Scientist: The target is methylmalonic aciduria and homocystinuria type D protein from Cyanobacteriota.

Target sequence: MNPSETLTVKRNNQTFTVEISIHPPSDYVQEHLQELLPNWQNDSVSVIIFLQQTQMPLTEISPEVEAEKNILLDNFIRWSDLVANWLGDRDYPTDAFDPRTGYPRRSSPGTLSHKDVPAVHAALGYPIEKNGDCATIIHPLWGTAVYPSVMISAAPIPEILTALHSNLLDHG

Starting minibinder: MTKEAKKELRKLLRNLAKASDAYFGQKRFIRLVGNASDEAKKKLAELGAVYKEKKNALAAFLNRIYGPNAFHFYLDLGPNDD

Backbone model:
């Protein structure tokens, strides 16, 4: 059984998969919540991990890889805005970490930035491949053809799941 | 997860979404108009009770499916009507 959720993205007559999962915060996030999100007053948060299947491994430096990353970033921004709006309308603080910088897209930034690759490793156990100063996730089905991005929310897990389903996964 | 479990999950998600809309809609209405009539407060309490009921039902389902580690679940909601 494949555990992935199918959020289908069509590009160049191909379909691509997005896996979405909800986790408790890593020790790093839990210990440093105020340094990541200094204006948040919440004691309890959940981390929402998006793993987008990519057209090619993102390990090389090339114009094609950068163009791919921009598409994946735009996807995440669209999806995270829908989810964050829905949950924020319900008075649940919710944000996304910019995958390029690790700083929150909506909240005031703190002294620390979020690191998406270590967060995925902590939550899912997927190995990390290091190439110089760069790190990538090794996905069990896609290898290094994966783009990680992360949201954080103070909403309870049932509301997060409902937000994801209603805004991203529902057929209506 | 089985087809029957997926169907139950989708139903619980729809029920919570509806209850959430109703409860937070009433909460927003009271905030915007600035009055807090006894009738409006009673309606908010009733909607809050339904919202809590649906939230707890979904939470209980998730605990049954994923056990005590409900925090470590993946969304396994493929296309409807497998």
């Amino acid at each position: 059984m494949n555990p992935s959720e199918t959020l289908t993205v069509k590009r160049n007559n191909q379909t691509f998969t997005v896996e979405i999962s909800i986790h408790p915060p890593s020790d790093y996030v839990q210990e440093h919540l105020q340094e990541l999100l200094p204006n948040w007053q919440n004691d309890s948060v959940s981390v929402i991990i998006f793993l987008q299947q990519t057209q090619m491994p993102l390990t090389e430096i090339s114009p094609e890889v950068e163009a791919e990353k921009n598409i994946l970033l735009d996807n995440f921004i669209r999806w995270s805005d829908l989810v964050a709006n829905w949950l924020g309308d319900r008075d649940y603080p919710t944000d996304a970490f910019d995958p390029r910088t690790g700083y929150p897209r909506r909240s005031s930034p703190g002294t620390l930035s979020h690191k998406d690759v270590p967060a995925v490793h902590a939550a899912l156990g997927y190995p990390i491949e290091k190439n110089g100063d760069c790190a990538t996730i090794i996905h069990p089905l896609w290898g290094t053809a994966v783009y990680p991005s992360v949201m954080i929310s103070a909403a309870p897990i049932p509301e997060i799941l409902t937000a994801l389903h209603s805004n991203l996964l529902d057929h209506g | 997860m089985t087809k029957e479990a997926k169907k139950e999950l989708r139903k619980l998600l729809r029920n919570l979404a509806k209850a959430s809309d109703a409860y937070f809609g009433q909460k927003r209405f009271i905030r915007l108009v600035g009055n807090a009539s006894d009738e409006a407060k009673k309606k908010l309490a009733e909607l809050g009770a339904v919202y809590k009921e649906k939230k707890n039902a979904l939470a209980a389902f998730l605990n049954r499916i994923y056990g005590p580690n409900a925090f470590h679940f993946y969304l396994d909601l493929g296309p409807n009507d497998d």

All structures and binding effects here are computed, not measured.

Does the binder's R28S variant hold on to the target more tightly?

Colleague: Seemingly not; its predicted grip loosens. R28, in helix 1, only grazes target D89, and serine makes no lasting contact, although binder L62 gains one with target P158. The long, positive arginine may suit the acidic D89 even without a close pairing.

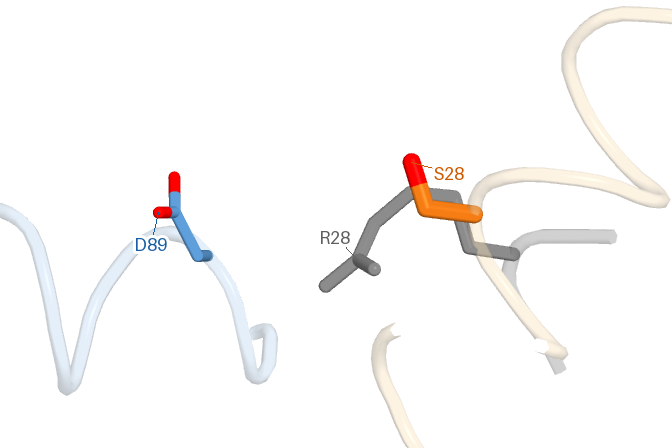
R28S near target D89, with the old side chain gray, the new one orange and target residues blue. In every panel, a dashed line is a polar contact in that particular model; the discussion ignores those that don't recur across predictions.

Scientist: I'm worried S20K might wreck binding. Should I be?

Colleague: Yes, binding is predicted to worsen sharply. S20, in helix 1, hydrogen-bonds to target R90 and E159. The lysine variant cannot be placed reliably, so its contacts are unknown, but a long side chain probably overfills a site that suits a small hydroxyl.

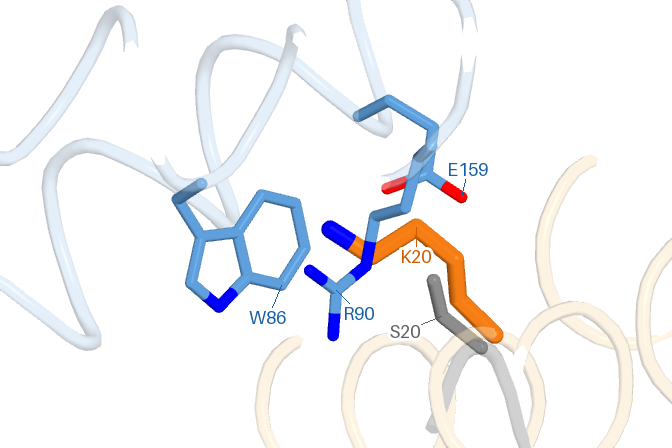
S20K laid onto the baseline's pose, with target W86, R90 and E159.

Scientist: Does K27N hurt binding?

Colleague: Yes, it is predicted to hurt. Lysine and asparagine both just brush target D91 from helix 1, and binder R28 gains a hydrogen bond to the backbone of target D89. These contacts don't explain the loss, though removing a positive charge near an aspartate might contribute.

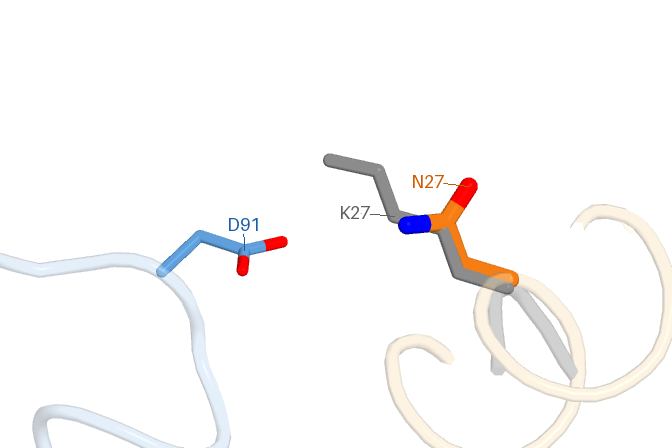
K27N beside target D91.

Scientist: Does the L16F variant hold on more tightly?

Colleague: Seemingly not; its modelled grip weakens. L16, in helix 1, rests against target P158, and phenylalanine also reaches E159 and T162. Elsewhere, binder R28 bonds to the target's D89 backbone and binder K55 meets target P156. Despite the added contact, the ring may be too bulky to sit comfortably.

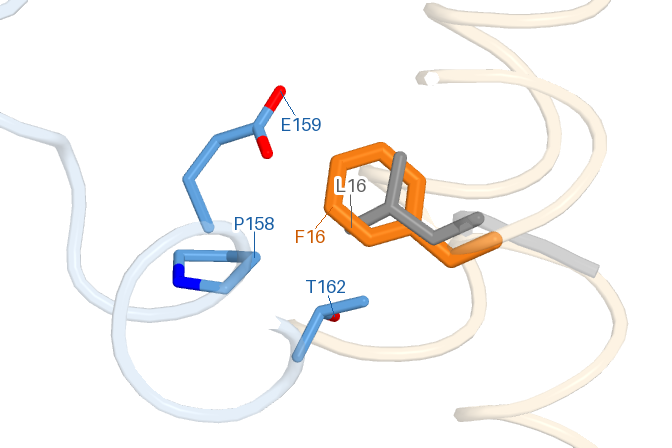
L16F with target P158, E159 and T162.

Scientist: Should I worry that Y51M might wreck binding?

Colleague: Binding is predicted to worsen, yes. Y51, in helix 2, lies against target E159 and hydrogen-bonds to it and to target Y92. Methionine lacks the hydroxyl and hardly reaches E159. Binder K55 forms a salt bridge with that glutamate, apparently without making up the loss.

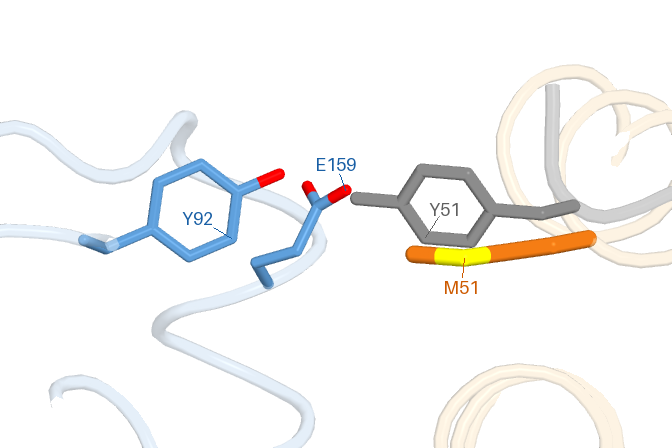
Y51M with target Y92 and E159.

Scientist: Does K55F hurt binding?

Colleague: No, it is predicted to help. K55, in helix 2, touches target P158, whereas phenylalanine spreads across P156, P158 and E159. A flat, nonpolar ring likely covers these prolines better, enough to outweigh the lost hydrogen bond between binder Y51 and target Y92. This variant replaces the starting design as the baseline.

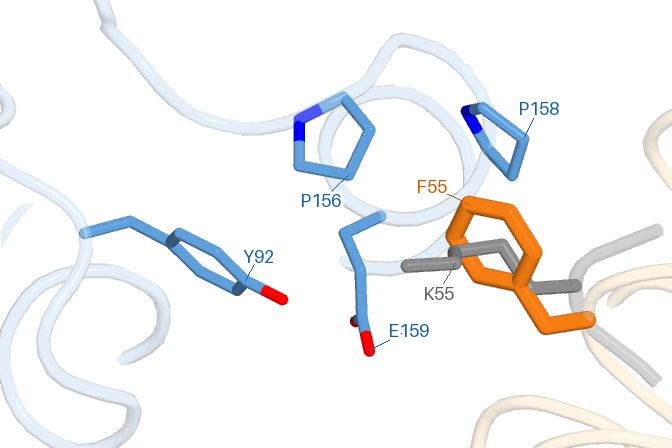
K55F with target Y92, P156, P158 and E159.

Scientist: Does adding F71K make the binder hold on more tightly?

Colleague: Seemingly yes, by the prediction. In the baseline, F71, in the loop after helix 2, contacts target I157; lysine lies against target P24 instead. Binder R10 gains packing and a salt bridge with target E5, and binder H72 a hydrogen bond to target H23, while binder L75 loses a backbone bond to target T6. The benefit may come from this wider rearrangement. The baseline becomes K55F+F71K.

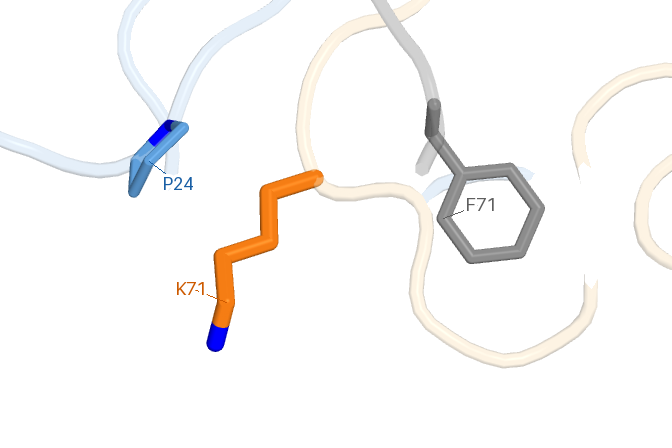
F71K near target P24, with the old binder laid onto the new pose.

Scientist: I'm worried L16V might wreck binding. Should I be?

Colleague: No, it seems to leave predicted binding alone. L16 now touches target P158 and T162, and valine keeps only T162. Binder L62 picks up P158, perhaps compensating, while binder L77 leaves target E5. Position 16 appears to tolerate shrinking better than enlarging. The baseline keeps leucine.

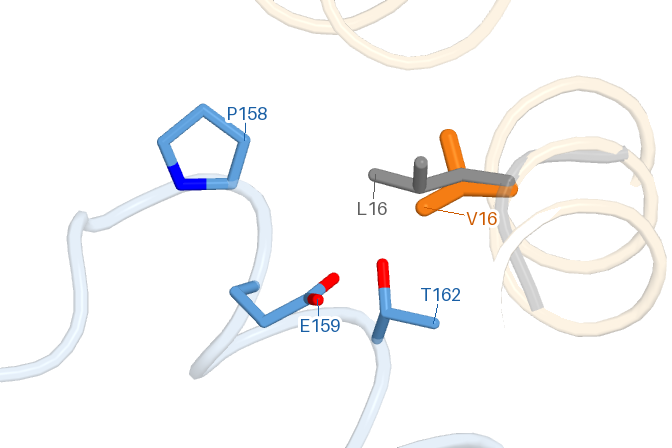
L16V with target P158, E159 and T162.

Scientist: Does D21E hurt binding?

Colleague: No, computed binding is essentially unchanged. Either acid forms a salt bridge from helix 1 to target R90, whose flexible side chain presumably accommodates the extra length. D21 stays.

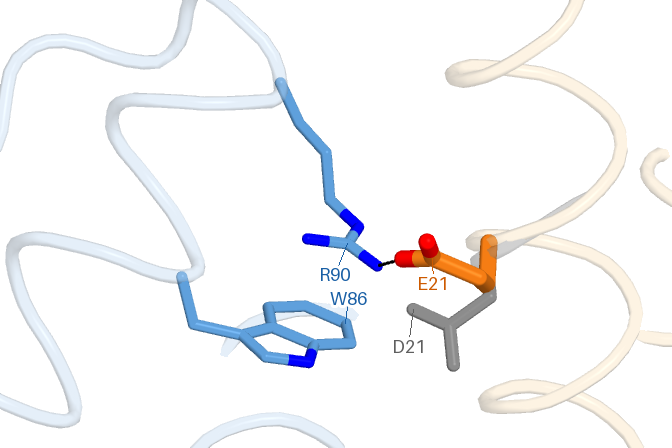
D21E with target W86 and R90.

Scientist: Does the H72N variant grip the target more tightly?

Colleague: Seemingly not; its predicted grip stays similar. Asparagine preserves this loop position's hydrogen bond and packing with target H23, which may be what matters here. Contact with target P24 disappears, as does the salt bridge from binder R10 to target E5, at no evident cost. H72 remains.

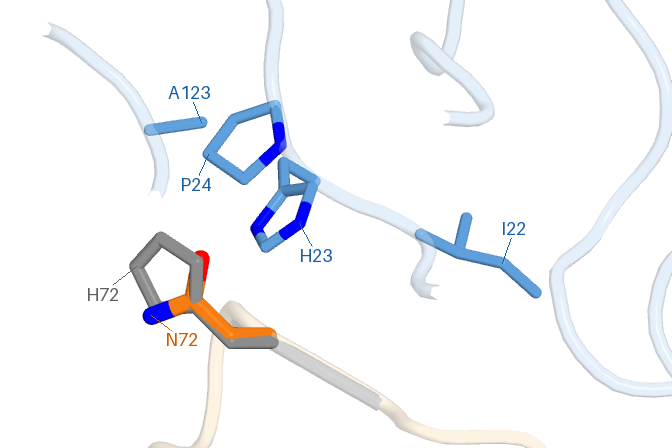
H72N with target I22, H23, P24 and A123.

Scientist: Should I worry about R14M wrecking binding?

Colleague: No, binding is expected to hold steady. R14, in helix 1, forms salt bridges with target E5 and D170 and lies against the latter. Methionine only skims target H165 and D170. Those bridges may add little because water competes for their charges. The baseline is unchanged.

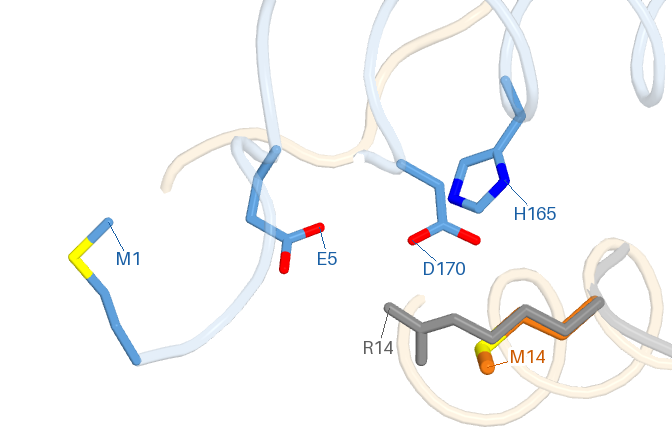
R14M with target M1, E5, H165 and D170.

Scientist: Does R14K hurt binding?

Colleague: No, predicted binding is about the same. Lysine keeps the charge but loses arginine's bridges, settling against target H165. As with methionine, this suggests the bridges are dispensable, though the baseline retains R14.

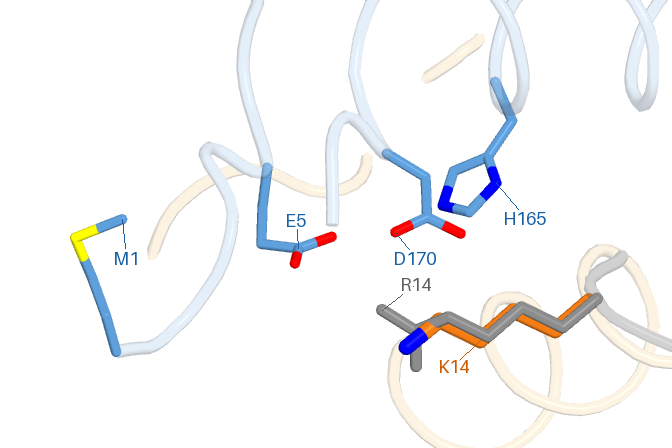
R14K with target M1, E5, H165 and D170.

Scientist: Does the Y51R variant hold on more tightly?

Colleague: Seemingly not; its modelled grip is comparable. Arginine replaces tyrosine's hydrogen bond and packing at target E159 with a salt bridge, and hydrogen-bonds to target Y92. Binder K27 gains a bridge to target D91, while binder S20 loses its bond to E159. Given methionine's result on the earlier baseline, position 51 seems to need a polar partner for E159. Y51 stays.

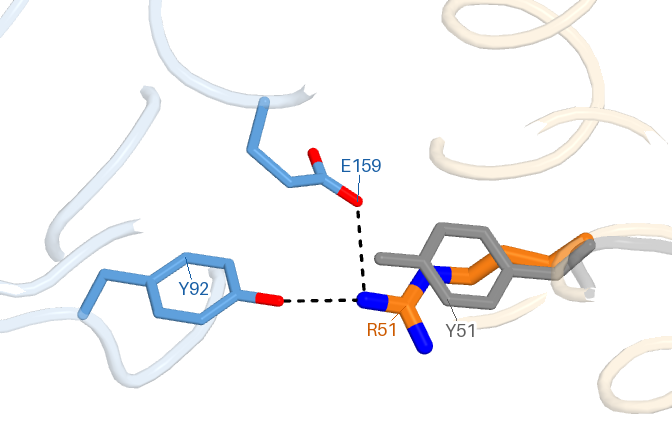
Y51R with target Y92 and E159.

Scientist: I'm worried L75I might spoil binding. Should I be?

Colleague: No, the prediction shows little change. Both residues bond from the loop's backbone to that of target I20 and nestle against target I20 and L164. Isoleucine trades target L169 for L161, apparently an even exchange of nonpolar contact. Leucine is retained.

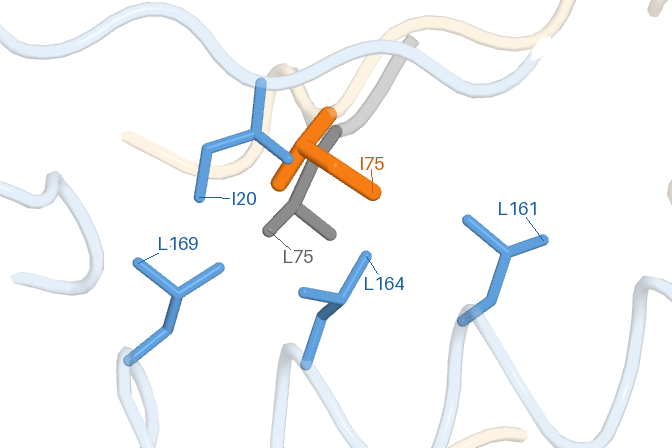
L75I with target I20, L161, L164 and L169.

Scientist: Does F73W hurt binding?

Colleague: No, modelled binding is essentially unchanged. Either loop residue meets target I157 and bonds backbone to backbone with target I22. Binder L75 and L77 gain contact with target L7 and L169 respectively, while binder R10 loses target E5 and binder Y74 loses target L124. These shifts may cancel out. F73 stays.

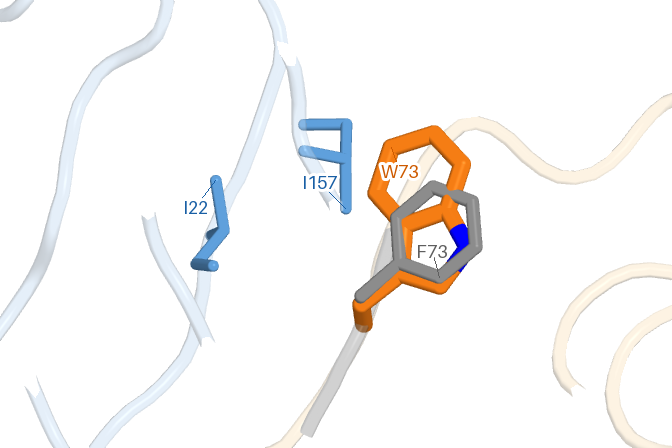
F73W with target I22 and I157.

Scientist: Does the L13M variant hold on more tightly?

Colleague: Seemingly not; its computed grip stays similar. From helix 1, both side chains lie against target L161, T162 and H165, so a similarly sized nonpolar residue appears to serve equally well. L13 remains.

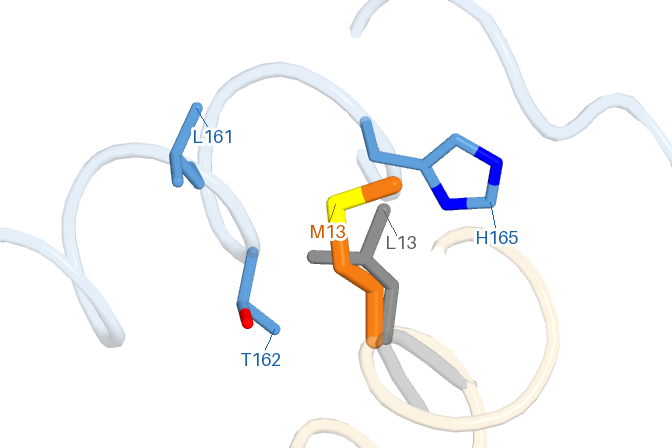
L13M with target L161, T162 and H165.

Scientist: Which design comes out best overall?

Colleague: K55F+F71K, which is predicted to bind far better than the start, with a confidently modelled interface.

Its sequence: MTKEAKKELRKLLRNLAKASDAYFGQKRFIRLVGNASDEAKKKLAELGAVYKEKFNALAAFLNRIYGPNAKHFYLDLGPNDD

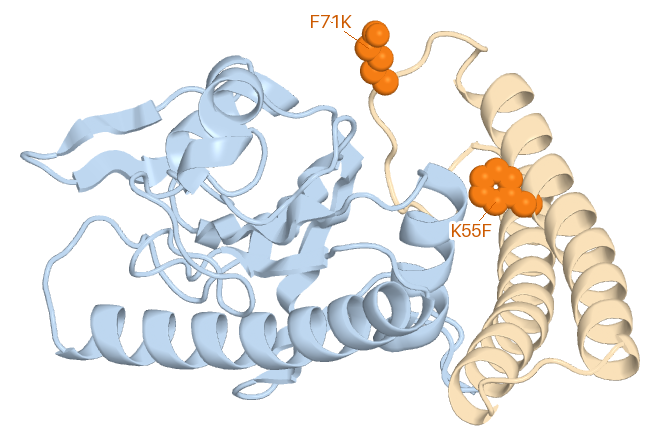
The final complex, with the target pale blue, the binder pale orange and the side chains changed by K55F+F71K as orange spheres.

Scientist: What does this target want from a binder?

Colleague: The predictions favor nonpolar cover for the target surface from P156 to H165, supplied by an aromatic ring at binder position 55 and aliphatic side chains at 13, 16, 58 and 62. Beside it, target R90 and E159 suit polar partners: a small serine at 20, an acid at 21, and tyrosine or arginine at 51. Binder F24 covers target R90 and Y92, while the positive K27, R28 and R31 face target D89 and D91.

In the binder's loop, they favor lysine over phenylalanine at 71, a hydrogen-bonding residue at 72, an aromatic at 73 and a branched nonpolar residue at 75. The backbones of 73 and 75 pair with the target's strand at I22 and I20.

They argue against lysine at 20 above all, and also against a bulky ring at 16, losing the polar group at 51, or removing the charge at 27 or 28. Position 14 looks permissive despite its salt bridges, so a visible contact alone is a poor guide to predicted binding.